# A nanobody against a universal stress protein

The nanobody covered a surface where a helix ran beside an exposed β-strand edge on its target, a universal stress protein from a candidate division WOR-3 bacterium. The helix presented acidic and aromatic side chains, while the strand offered hydrophobic side chains and backbone groups available for hydrogen bonding.

Target sequence: MKKILLYLNEAQKETIELALMLAQTFSSRLYVLFCLNSDKIKDEETKDRLEDEGWQKLYDVEEKAFQREIKVSLLFFEGKPENLIYELTKSYEVDTIILNSLAELNLLELINKNKAKTIILK

Starting nanobody: QVQLQESGGGLVQAGGSLRLSCAASAAPISTYFMGWYRQAPGKERAAAAAANPGGRTHAADSVKGRFTISRDNAKNTVYLQMNSLKPEDTAVYYCAAWRLTSPDGYYWGQGTQVTVSS

Backbone model:
Amino acid sequence: MKKILLYLNEAQKETIELALMLAQTFSSRLYVLFCLNSDKIKDEETKDRLEDEGWQKLYDVEEKAFQREIKVSLLFFEGKPENLIYELTKSYEVDTIILNSLAELNLLELINKNKAKTIILK
Amino acid sequence: QVQLQESGGGLVQAGGSLRLSCAASAAPISTYFMGWYRQAPGKERAAAAAANPGGRTHAADSVKGRFTISRDNAKNTVYLQMNSLKPEDTAVYYCAAWRLTSPDGYYWGQGTQVTVSS
């Protein structure tokens, strides 16, 4: 387990802590993705609120990663999450994807497209 | 591809202020998310601040209230106003740009050194 992608949208505290624990244990680089889901955003007020929340969560995870001496990279993008996860997983050569079961994702599409292992935390 | 060049770094006393500039070329920044990152000696590159294409800004807690990112799309330039500087702010400061809707990666400048003395 060398490179981990944490999908941060709808991630619970336990999901974030699992990603940090695994990255620390295996000395992995942690990529943290927050996605502005273009299919779910219907107005500018919602987009602004999600952007603010996303950056706050990204910075919080980065700080926790630094406290554990984890190599971390923050990723902020807009699009369809399944496409973003696929493209970023391929581009950064991610071997493990961590996400929460509450994430609004097409899990079958994600699993079928990616060579990376997927860990789904309830 | 967008090219970025930082300037304005230097030596400043604790409590002082400094303004960094990031001049962009080869592409307009009007559709790019822009950011400032910093790398202290022996540390990983850390996010400090970001600005969306429309000028909405975000800052890490460690710099919130002290650092302000801004952008001038007409001048194709991004700024970092740094106030109440501390020795802990000593780092190489990097400008970054990325296309929000295209995950082809982040574009980086070469960095500018900021040194804050006691």
């Amino acid at each position: 387990m060398k490179k981990i992608l944490l999908y941060l949208n709808e991630a619970q505290k336990e999901t974030i802590e699992l990603a940090l624990m695994l990255a620390q244990t295996f000395s992995s680089r942690l990529y943290v993705l927050f996605c502005l889901n273009s299919d779910k955003i219907k107005d500018e007020e919602t987009k602004d609120r999600l952007e603010d929340e996303g950056w706050q969560k990204l910075y919080d995870v980065e700080e926790k990663a630094f406290q554990r001496e984890i190599k971390v990279s923050l990723l902020f993008f807009e699009g369809k999450p399944e496409n973003l996860i696929y493209e970023l997983t391929k581009s950064y050569e991610v071997d493990t994807i961590i996400l929460n079961s509450l994430a609004e994702l097409n899990l079958l599409e994600l699993i079928n497209k990616n060579k990376a292992k997927t860990i789904i935390l309830k | 591809q967008v090219q970025l060049q930082e300037s304005g770094g230097g030596l400043v006393q604790a409590g002082g202020s400094l303004r960094l500039s990031c001049a962009a070329s080869a592409a307009p920044i009007s559709t790019y998310f822009m950011g400032w990152y910093r790398q202290a000696p022996g540390k990983e590159r850390a996010a400090a601040a970001a600005a969306n294409p429309g000028g909405r800004t975000h800052a890490a807690d460690s710099v919130k209230g002290r650092f302000t990112i801004s952008r001038d799309n007409a001048k194709n330039t991004v700024y970092l106003q740094m106030n109440s500087l501390k020795p802990e702010d000593t780092a190489v400061y990097y400008c970054a740009a990325w296309r929000l809707t295209s995950p082809d990666g982040y574009y980086w400048g070469q960095g500018t050194q900021v040194t804050v003395s006691s």

All structures and outcomes here were computational predictions, and none was checked by experiment. Residues were numbered sequentially along each chain, without an antibody numbering scheme.

At the start, CDR2 lay against the target helix around Asp48, Glu51, Asp52 and Trp55, and the framework reached farther along it to Tyr59, Glu62 and Phe66. CDR3 followed the target strand from Leu74 to Glu78, with CDR1 between helix and strand. Each trial edited the baseline, meaning the best nanobody up to that point, and was compared with it.

## The acidic helix and neighboring aromatic patch

In trial 1, Arg56→Asn in CDR2 appeared strongly detrimental to predicted binding. Arginine had rested against target Asp48 and formed salt bridges with Asp48 and Asp52, whereas the variant could not be placed reliably. Asparagine is shorter and neutral, so it probably lacked both the reach and the charge for this acidic stretch.

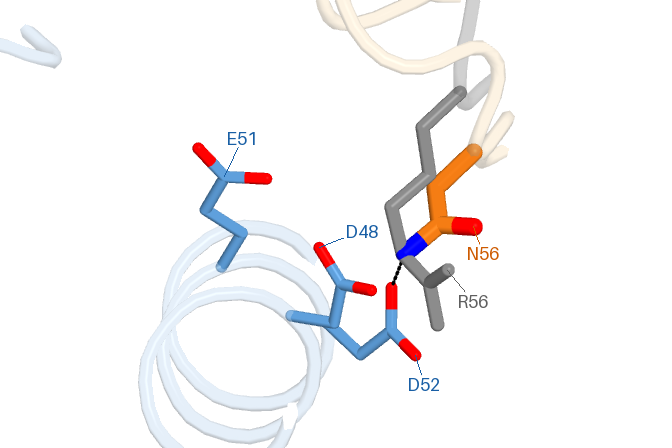
Arg56→Asn is shown with the old side chain in gray, the new one in orange, and target Asp48, Glu51 and Asp52 in blue. These views use one predicted model apiece and draw its polar contacts as dashes; the text follows the consensus of the predictions, so the two can differ.

The Trp98→Leu substitution in CDR3, trial 2, sharply reduced predicted affinity. Tryptophan had spanned helix and strand, touching target Trp55 and Phe77 and hydrogen bonding to the backbone of Phe76. No dependable binding geometry emerged with leucine, which is hydrophobic but has neither the broad ring nor its NH donor. Either loss could have mattered.

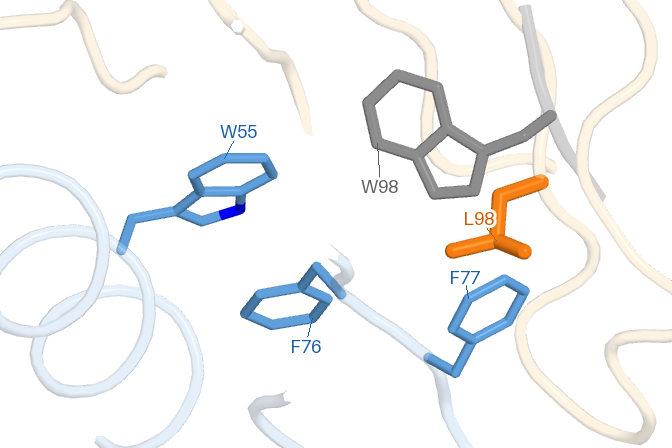
Trp98→Leu is shown beside target Trp55, Phe76 and Phe77.

When Phe33→Leu in CDR1 was modeled in trial 3, the complex was greatly destabilized. Phenylalanine had nestled among target Glu51, Trp55 and Phe76, and without it the nanobody's position became uncertain. A smaller, branched side chain presumably filled this space less well than a flat ring.

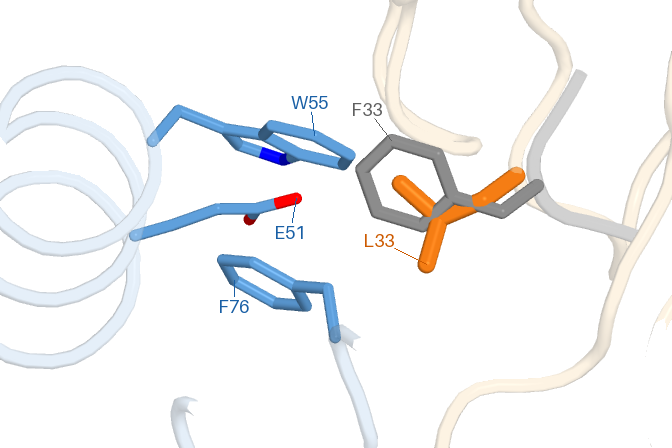
Phe33→Leu is shown among target Glu51, Trp55 and Phe76.

In trial 4, the Phe33→Asn variant's predicted affinity decreased steeply. Asparagine only grazed target Phe76 and gave up the packing against Glu51 and Trp55. Nearby, binder His58 moved its hydrogen bond from target Glu51 to Asp52, and binder Asp61 no longer sat close to the like-charged target Asp60. Any relief from that repulsion was apparently outweighed by losing the ring.

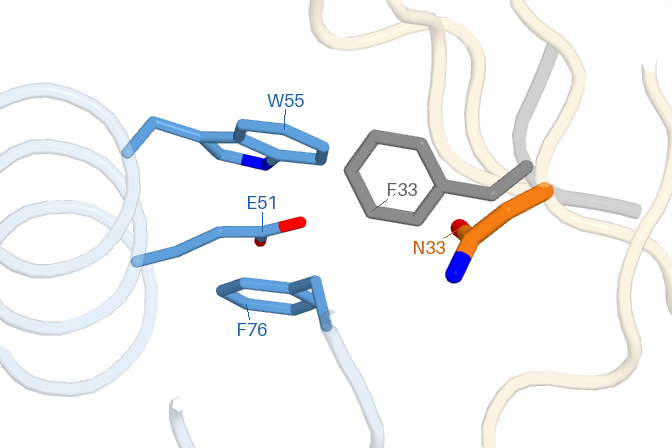
Phe33→Asn is shown with target Glu51, Trp55 and Phe76.

## CDR3 on the strand and CDR2 on the helix

It seemed from trial 5 that Leu100→His + Gly105→Val, both in CDR3, left predicted affinity far lower. Leucine had lain across target Phe76, Phe77 and Glu78, pairing its backbone with that of Glu78, while glycine had brushed target Tyr92. The variant had no trustworthy placement. A more polar side chain at 100 or a stiffer backbone at 105 might have disturbed the loop, but the two were not separated.

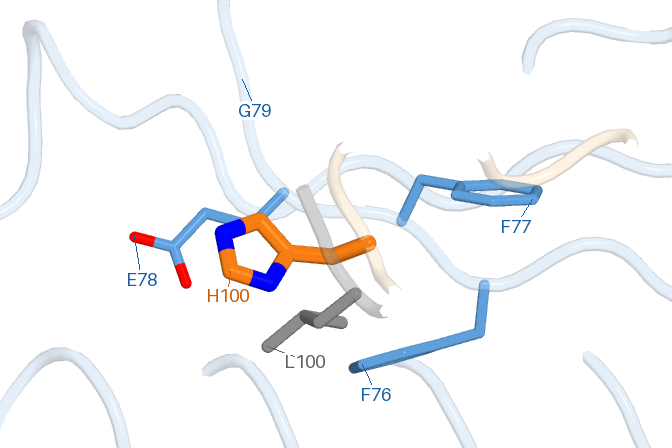
Leu100→His is overlaid on the earlier design's pose, beside target Phe76, Phe77, Glu78 and Gly79.

Computed ranking of Arg56→Asn + Trp98→Leu in trial 6 placed it far below the baseline. The pair removed both the charge facing target Asp48 and Asp52 and the ring linking target Trp55 to the strand, and the complex was left poorly defined. Each edit had been damaging alone, and neither rescued the other.

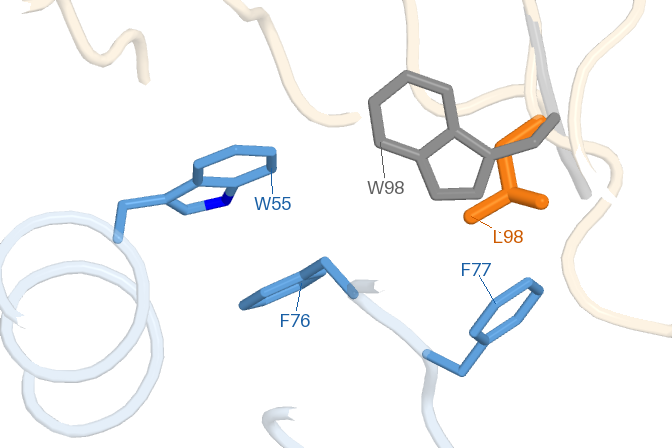
Trp98→Leu is superimposed on the earlier pose, with target Trp55, Phe76 and Phe77.

In trial 7, Arg56→Asp + Tyr106→Ser appeared highly detrimental to modeled binding. Tyr106 in CDR3 had covered target Leu75 and Phe77 and hydrogen bonded to the backbone of Leu74 and Phe76. The new contacts could not be established. Serine was probably too small to replace the ring, and aspartate would have brought negative charge toward target Asp48 and Asp52, so either edit could have been responsible.

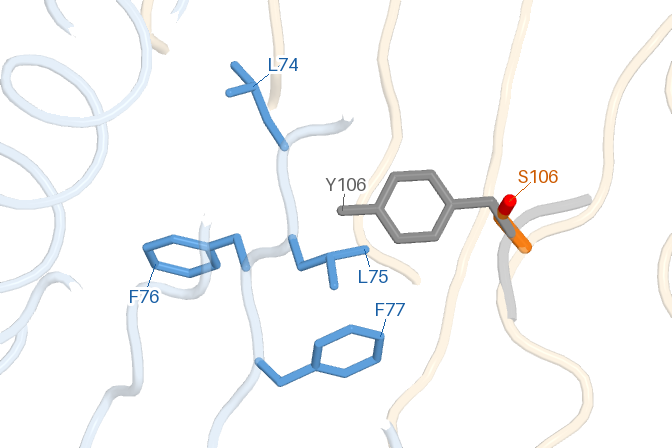
Tyr106→Ser is laid onto the earlier pose, alongside target Leu74, Leu75, Phe76 and Phe77.

The Ala50→Pro + Arg56→Tyr substitutions in CDR2, trial 8, greatly reduced predicted affinity. Alanine had sat against target Trp55, and the variant found no convincing orientation. Tyrosine could not have supplied arginine's salt bridges, while proline may have distorted the backbone. Their shares of the loss remained unknown.

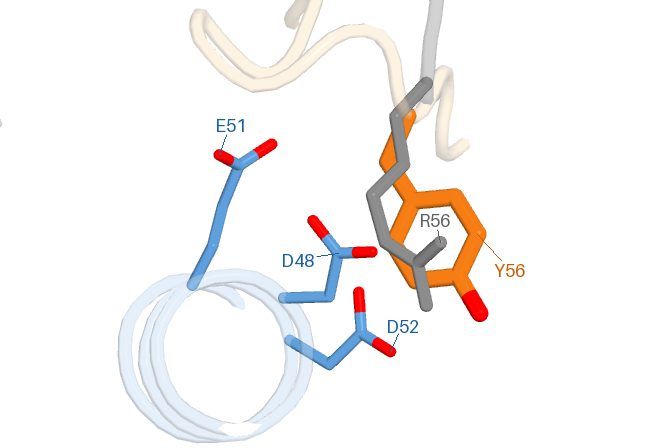
Arg56→Tyr is overlaid on the earlier pose, near target Asp48, Glu51 and Asp52.

## Where helix and strand meet

When Phe33→Tyr was modeled in trial 9, the complex was stabilized. The ring kept its packing against target Glu51, Trp55 and Phe76 and added hydrogen bonds to Glu51 and Trp55. Binder His58 again exchanged target Glu51 for Asp52 as its hydrogen bond partner. Unlike leucine or asparagine, tyrosine preserved the aromatic shape, and its hydroxyl seemed to suit the polar groups bordering the site. This variant became the baseline.

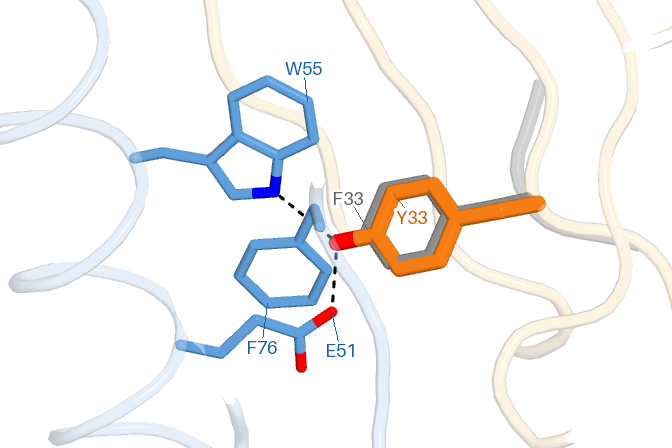
Phe33→Tyr is shown among target Glu51, Trp55 and Phe76.

In trial 10, the Leu100→Phe + Tyr106→Phe variant's predicted affinity decreased greatly. In the new baseline, binder Tyr106 had rested on target Leu75 and Phe77 and bonded to the Phe76 backbone, with binder Leu100 farther along the strand. Although both edits looked conservative, no reliable arrangement was found. Extra bulk at 100, the missing hydroxyl at 106, or both may have spoiled the fit.

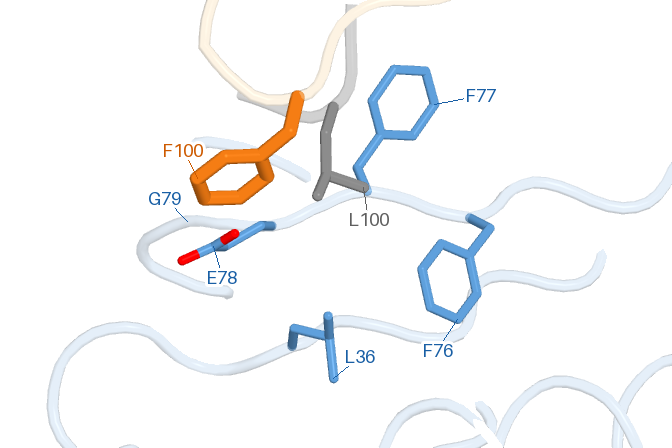
Leu100→Phe is superimposed on the earlier pose, with target Leu36, Phe76, Phe77, Glu78 and Gly79.

It seemed from trial 11 that His58→Gly + Tyr106→His left expected affinity much lower. His58 in CDR2 had touched target Glu51, Asp52 and Trp55, hydrogen bonding to Asp52 and, through its own backbone, to target Tyr59. The variant's placement was unresolved. Glycine offered no side chain for packing, and histidine at 106 may have been too short to reach the strand backbone, but neither edit was tested alone.

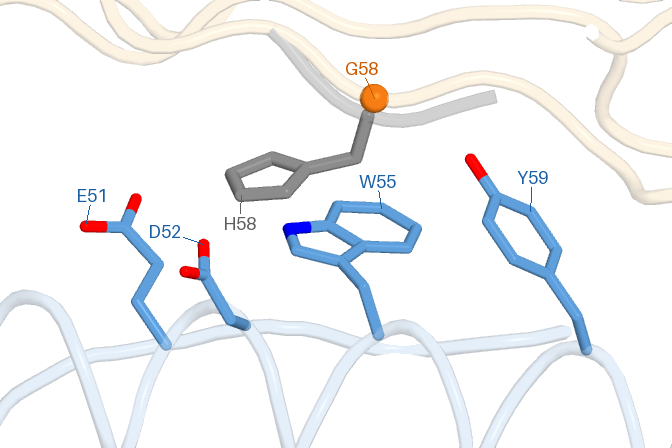
His58→Gly is laid onto the earlier pose, facing target Glu51, Asp52, Trp55 and Tyr59.

Computed ranking of His58→Val + Thr101→His in trial 12 put it far beneath the baseline. Valine kept only the contact with target Trp55, and binder Lys64 lost its hydrogen bond to target Gln56. In CDR3, histidine leaned on target Glu78 as threonine had. The visible losses pointed to weakened polar contact along the helix, although a cost from His101 could not be excluded.

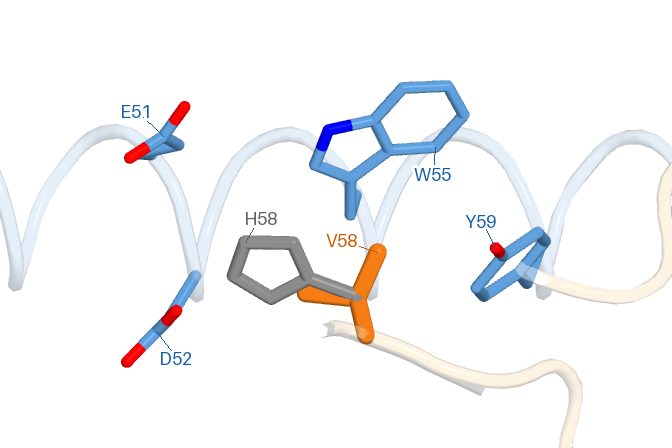
His58→Val is shown against target Glu51, Asp52, Trp55 and Tyr59.

## The CDR3 tip and the surface around target Trp55

In trial 13, Pro103→Leu + Tyr106→Val appeared severely detrimental to predicted binding. Proline in CDR3 had tucked against target Phe77 and the helical residues Leu84, Glu87 and Leu88. The variant was too uncertain in position to assign contacts. Leucine may have changed the loop's turn, and valine lacked tyrosine's ring and hydroxyl, leaving the cause ambiguous.

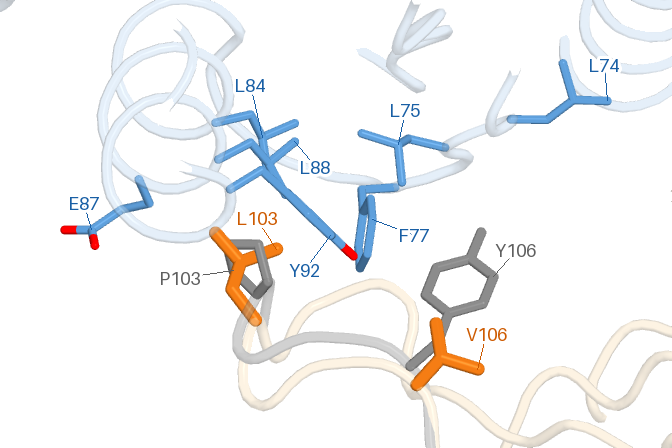
Pro103→Leu + Tyr106→Val is shown with target Leu74, Leu75, Phe77, Leu84, Glu87, Leu88 and Tyr92.

The Tyr33→Arg + Ala50→Ile substitutions of trial 14 reduced computed affinity by a wide margin. Both replaced residues had touched target Trp55, and no well-defined complex resulted. Arginine might in principle have paired with target Glu51, but it sacrificed the aromatic ring, while isoleucine may have crowded that tryptophan.

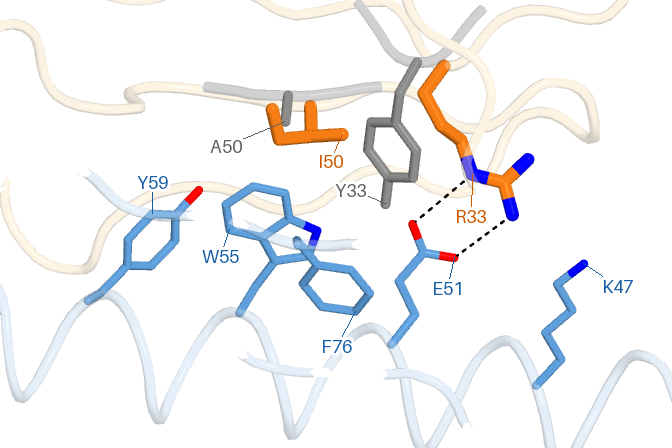
Tyr33→Arg + Ala50→Ile is shown near target Lys47, Glu51, Trp55, Tyr59 and Phe76.

When His58→Ser + Gly105→Asp was modeled in trial 15, the stability of the complex was essentially unaffected. Serine gave up target Glu51 and Asp52 but packed against Trp55 and Tyr59 and hydrogen bonded to the latter. Aspartate, like glycine, only skimmed target Tyr92. A small polar residue thus seemed workable at 58, where the glycine and valine variants had fared poorly, though each carried a different second edit. The baseline was left unchanged.

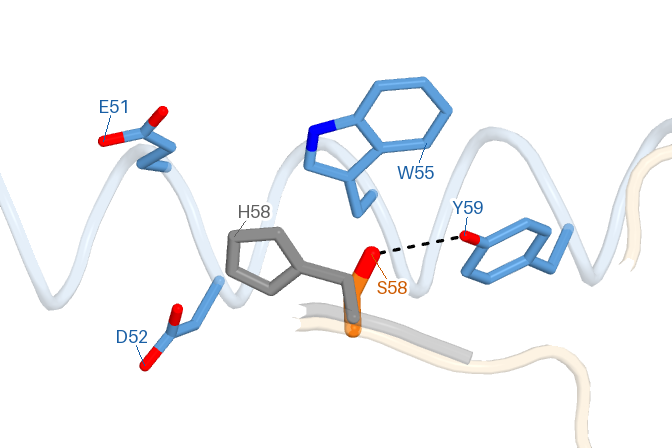
His58→Ser is shown beside target Glu51, Asp52, Trp55 and Tyr59.

In trial 16, the Leu100→Lys + Pro103→Val variant's predicted affinity increased. Lysine kept the packing and backbone hydrogen bond with target Glu78, but left Phe76 and Phe77 and approached the like-charged target Lys47. Valine made no consistent contact, while binder Ser102 came to rest on target Phe77. Binder Tyr33 gained packing and a hydrogen bond with target Glu78, losing its contacts with Glu51 and its hydrogen bond to Trp55.

These mixed changes did not readily explain the gain. A rearrangement toward the strand was plausible, but neither edit could be credited alone. Both were carried into the baseline alongside Tyr33.

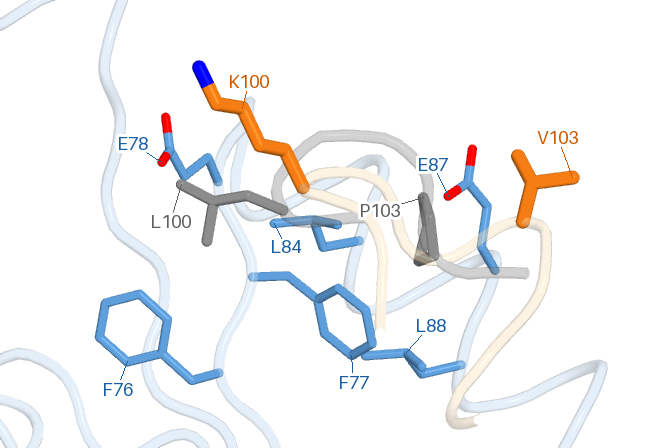
Leu100→Lys + Pro103→Val is shown with target Phe76, Phe77, Glu78, Leu84, Glu87 and Leu88.

It seemed from trial 17 that Trp98→Gln left predicted affinity far lower. Tryptophan had still joined target Trp55, Phe77 and the Phe76 backbone, and the variant lacked a credible binding mode. Glutamine can donate a hydrogen bond, and leucine had earlier offered hydrophobicity, yet neither sufficed. This suggested that the site depended on the large indole ring, and Trp98 was retained.

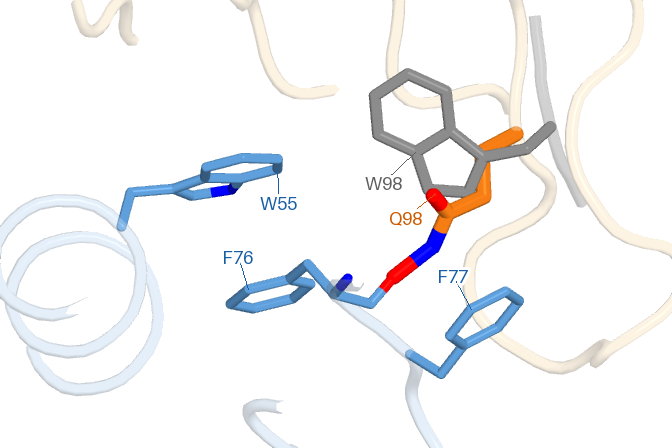
Trp98→Gln is shown beside target Trp55, Phe76 and Phe77.

## The interface as a whole

The best design carried Phe33→Tyr + Leu100→Lys + Pro103→Val. It ranked far above the starting nanobody, and its interface was predicted with confidence.

Final nanobody: QVQLQESGGGLVQAGGSLRLSCAASAAPISTYYMGWYRQAPGKERAAAAAANPGGRTHAADSVKGRFTISRDNAKNTVYLQMNSLKPEDTAVYYCAAWRKTSVDGYYWGQGTQVTVSS

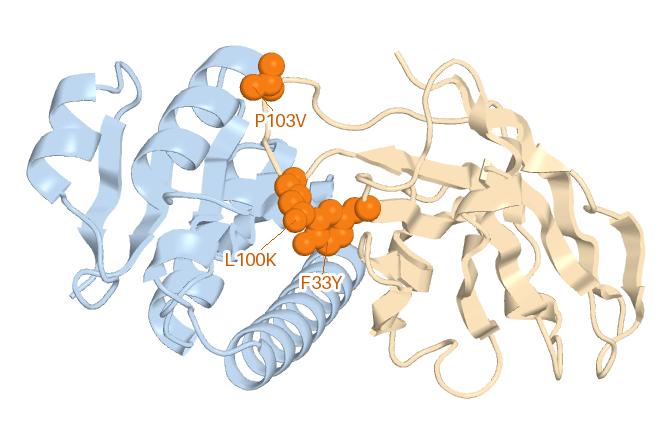
The final complex is shown with the target in pale blue, the binder in pale orange, and the side chains from Phe33→Tyr + Leu100→Lys + Pro103→Val as orange spheres.

The predictions favored aromatic side chains where the target's helix met its strand: tryptophan at binder position 98, and a ring at 33, preferably tyrosine. They also favored arginine at 56, whose length and positive charge suited target Asp48 and Asp52. Single edits supported these preferences, and the changes most clearly worth avoiding were smaller, nonaromatic residues at 33 or 98 and a short, neutral one at 56.

Tyrosine at binder position 106 and a small residue at 50 were the safer choices, although their replacements were only tried alongside other edits. Position 58 accommodated histidine or serine, both able to hydrogen bond to the helix. Along the strand, the predictions favored Lys100 and Val103 as a pair, with the backbone bond to target Glu78 preserved and binder Ser102 touching target Phe77 and Leu88 and hydrogen bonding to Glu87. Variants with a ring at 100 fared poorly, though companion edits left its role uncertain.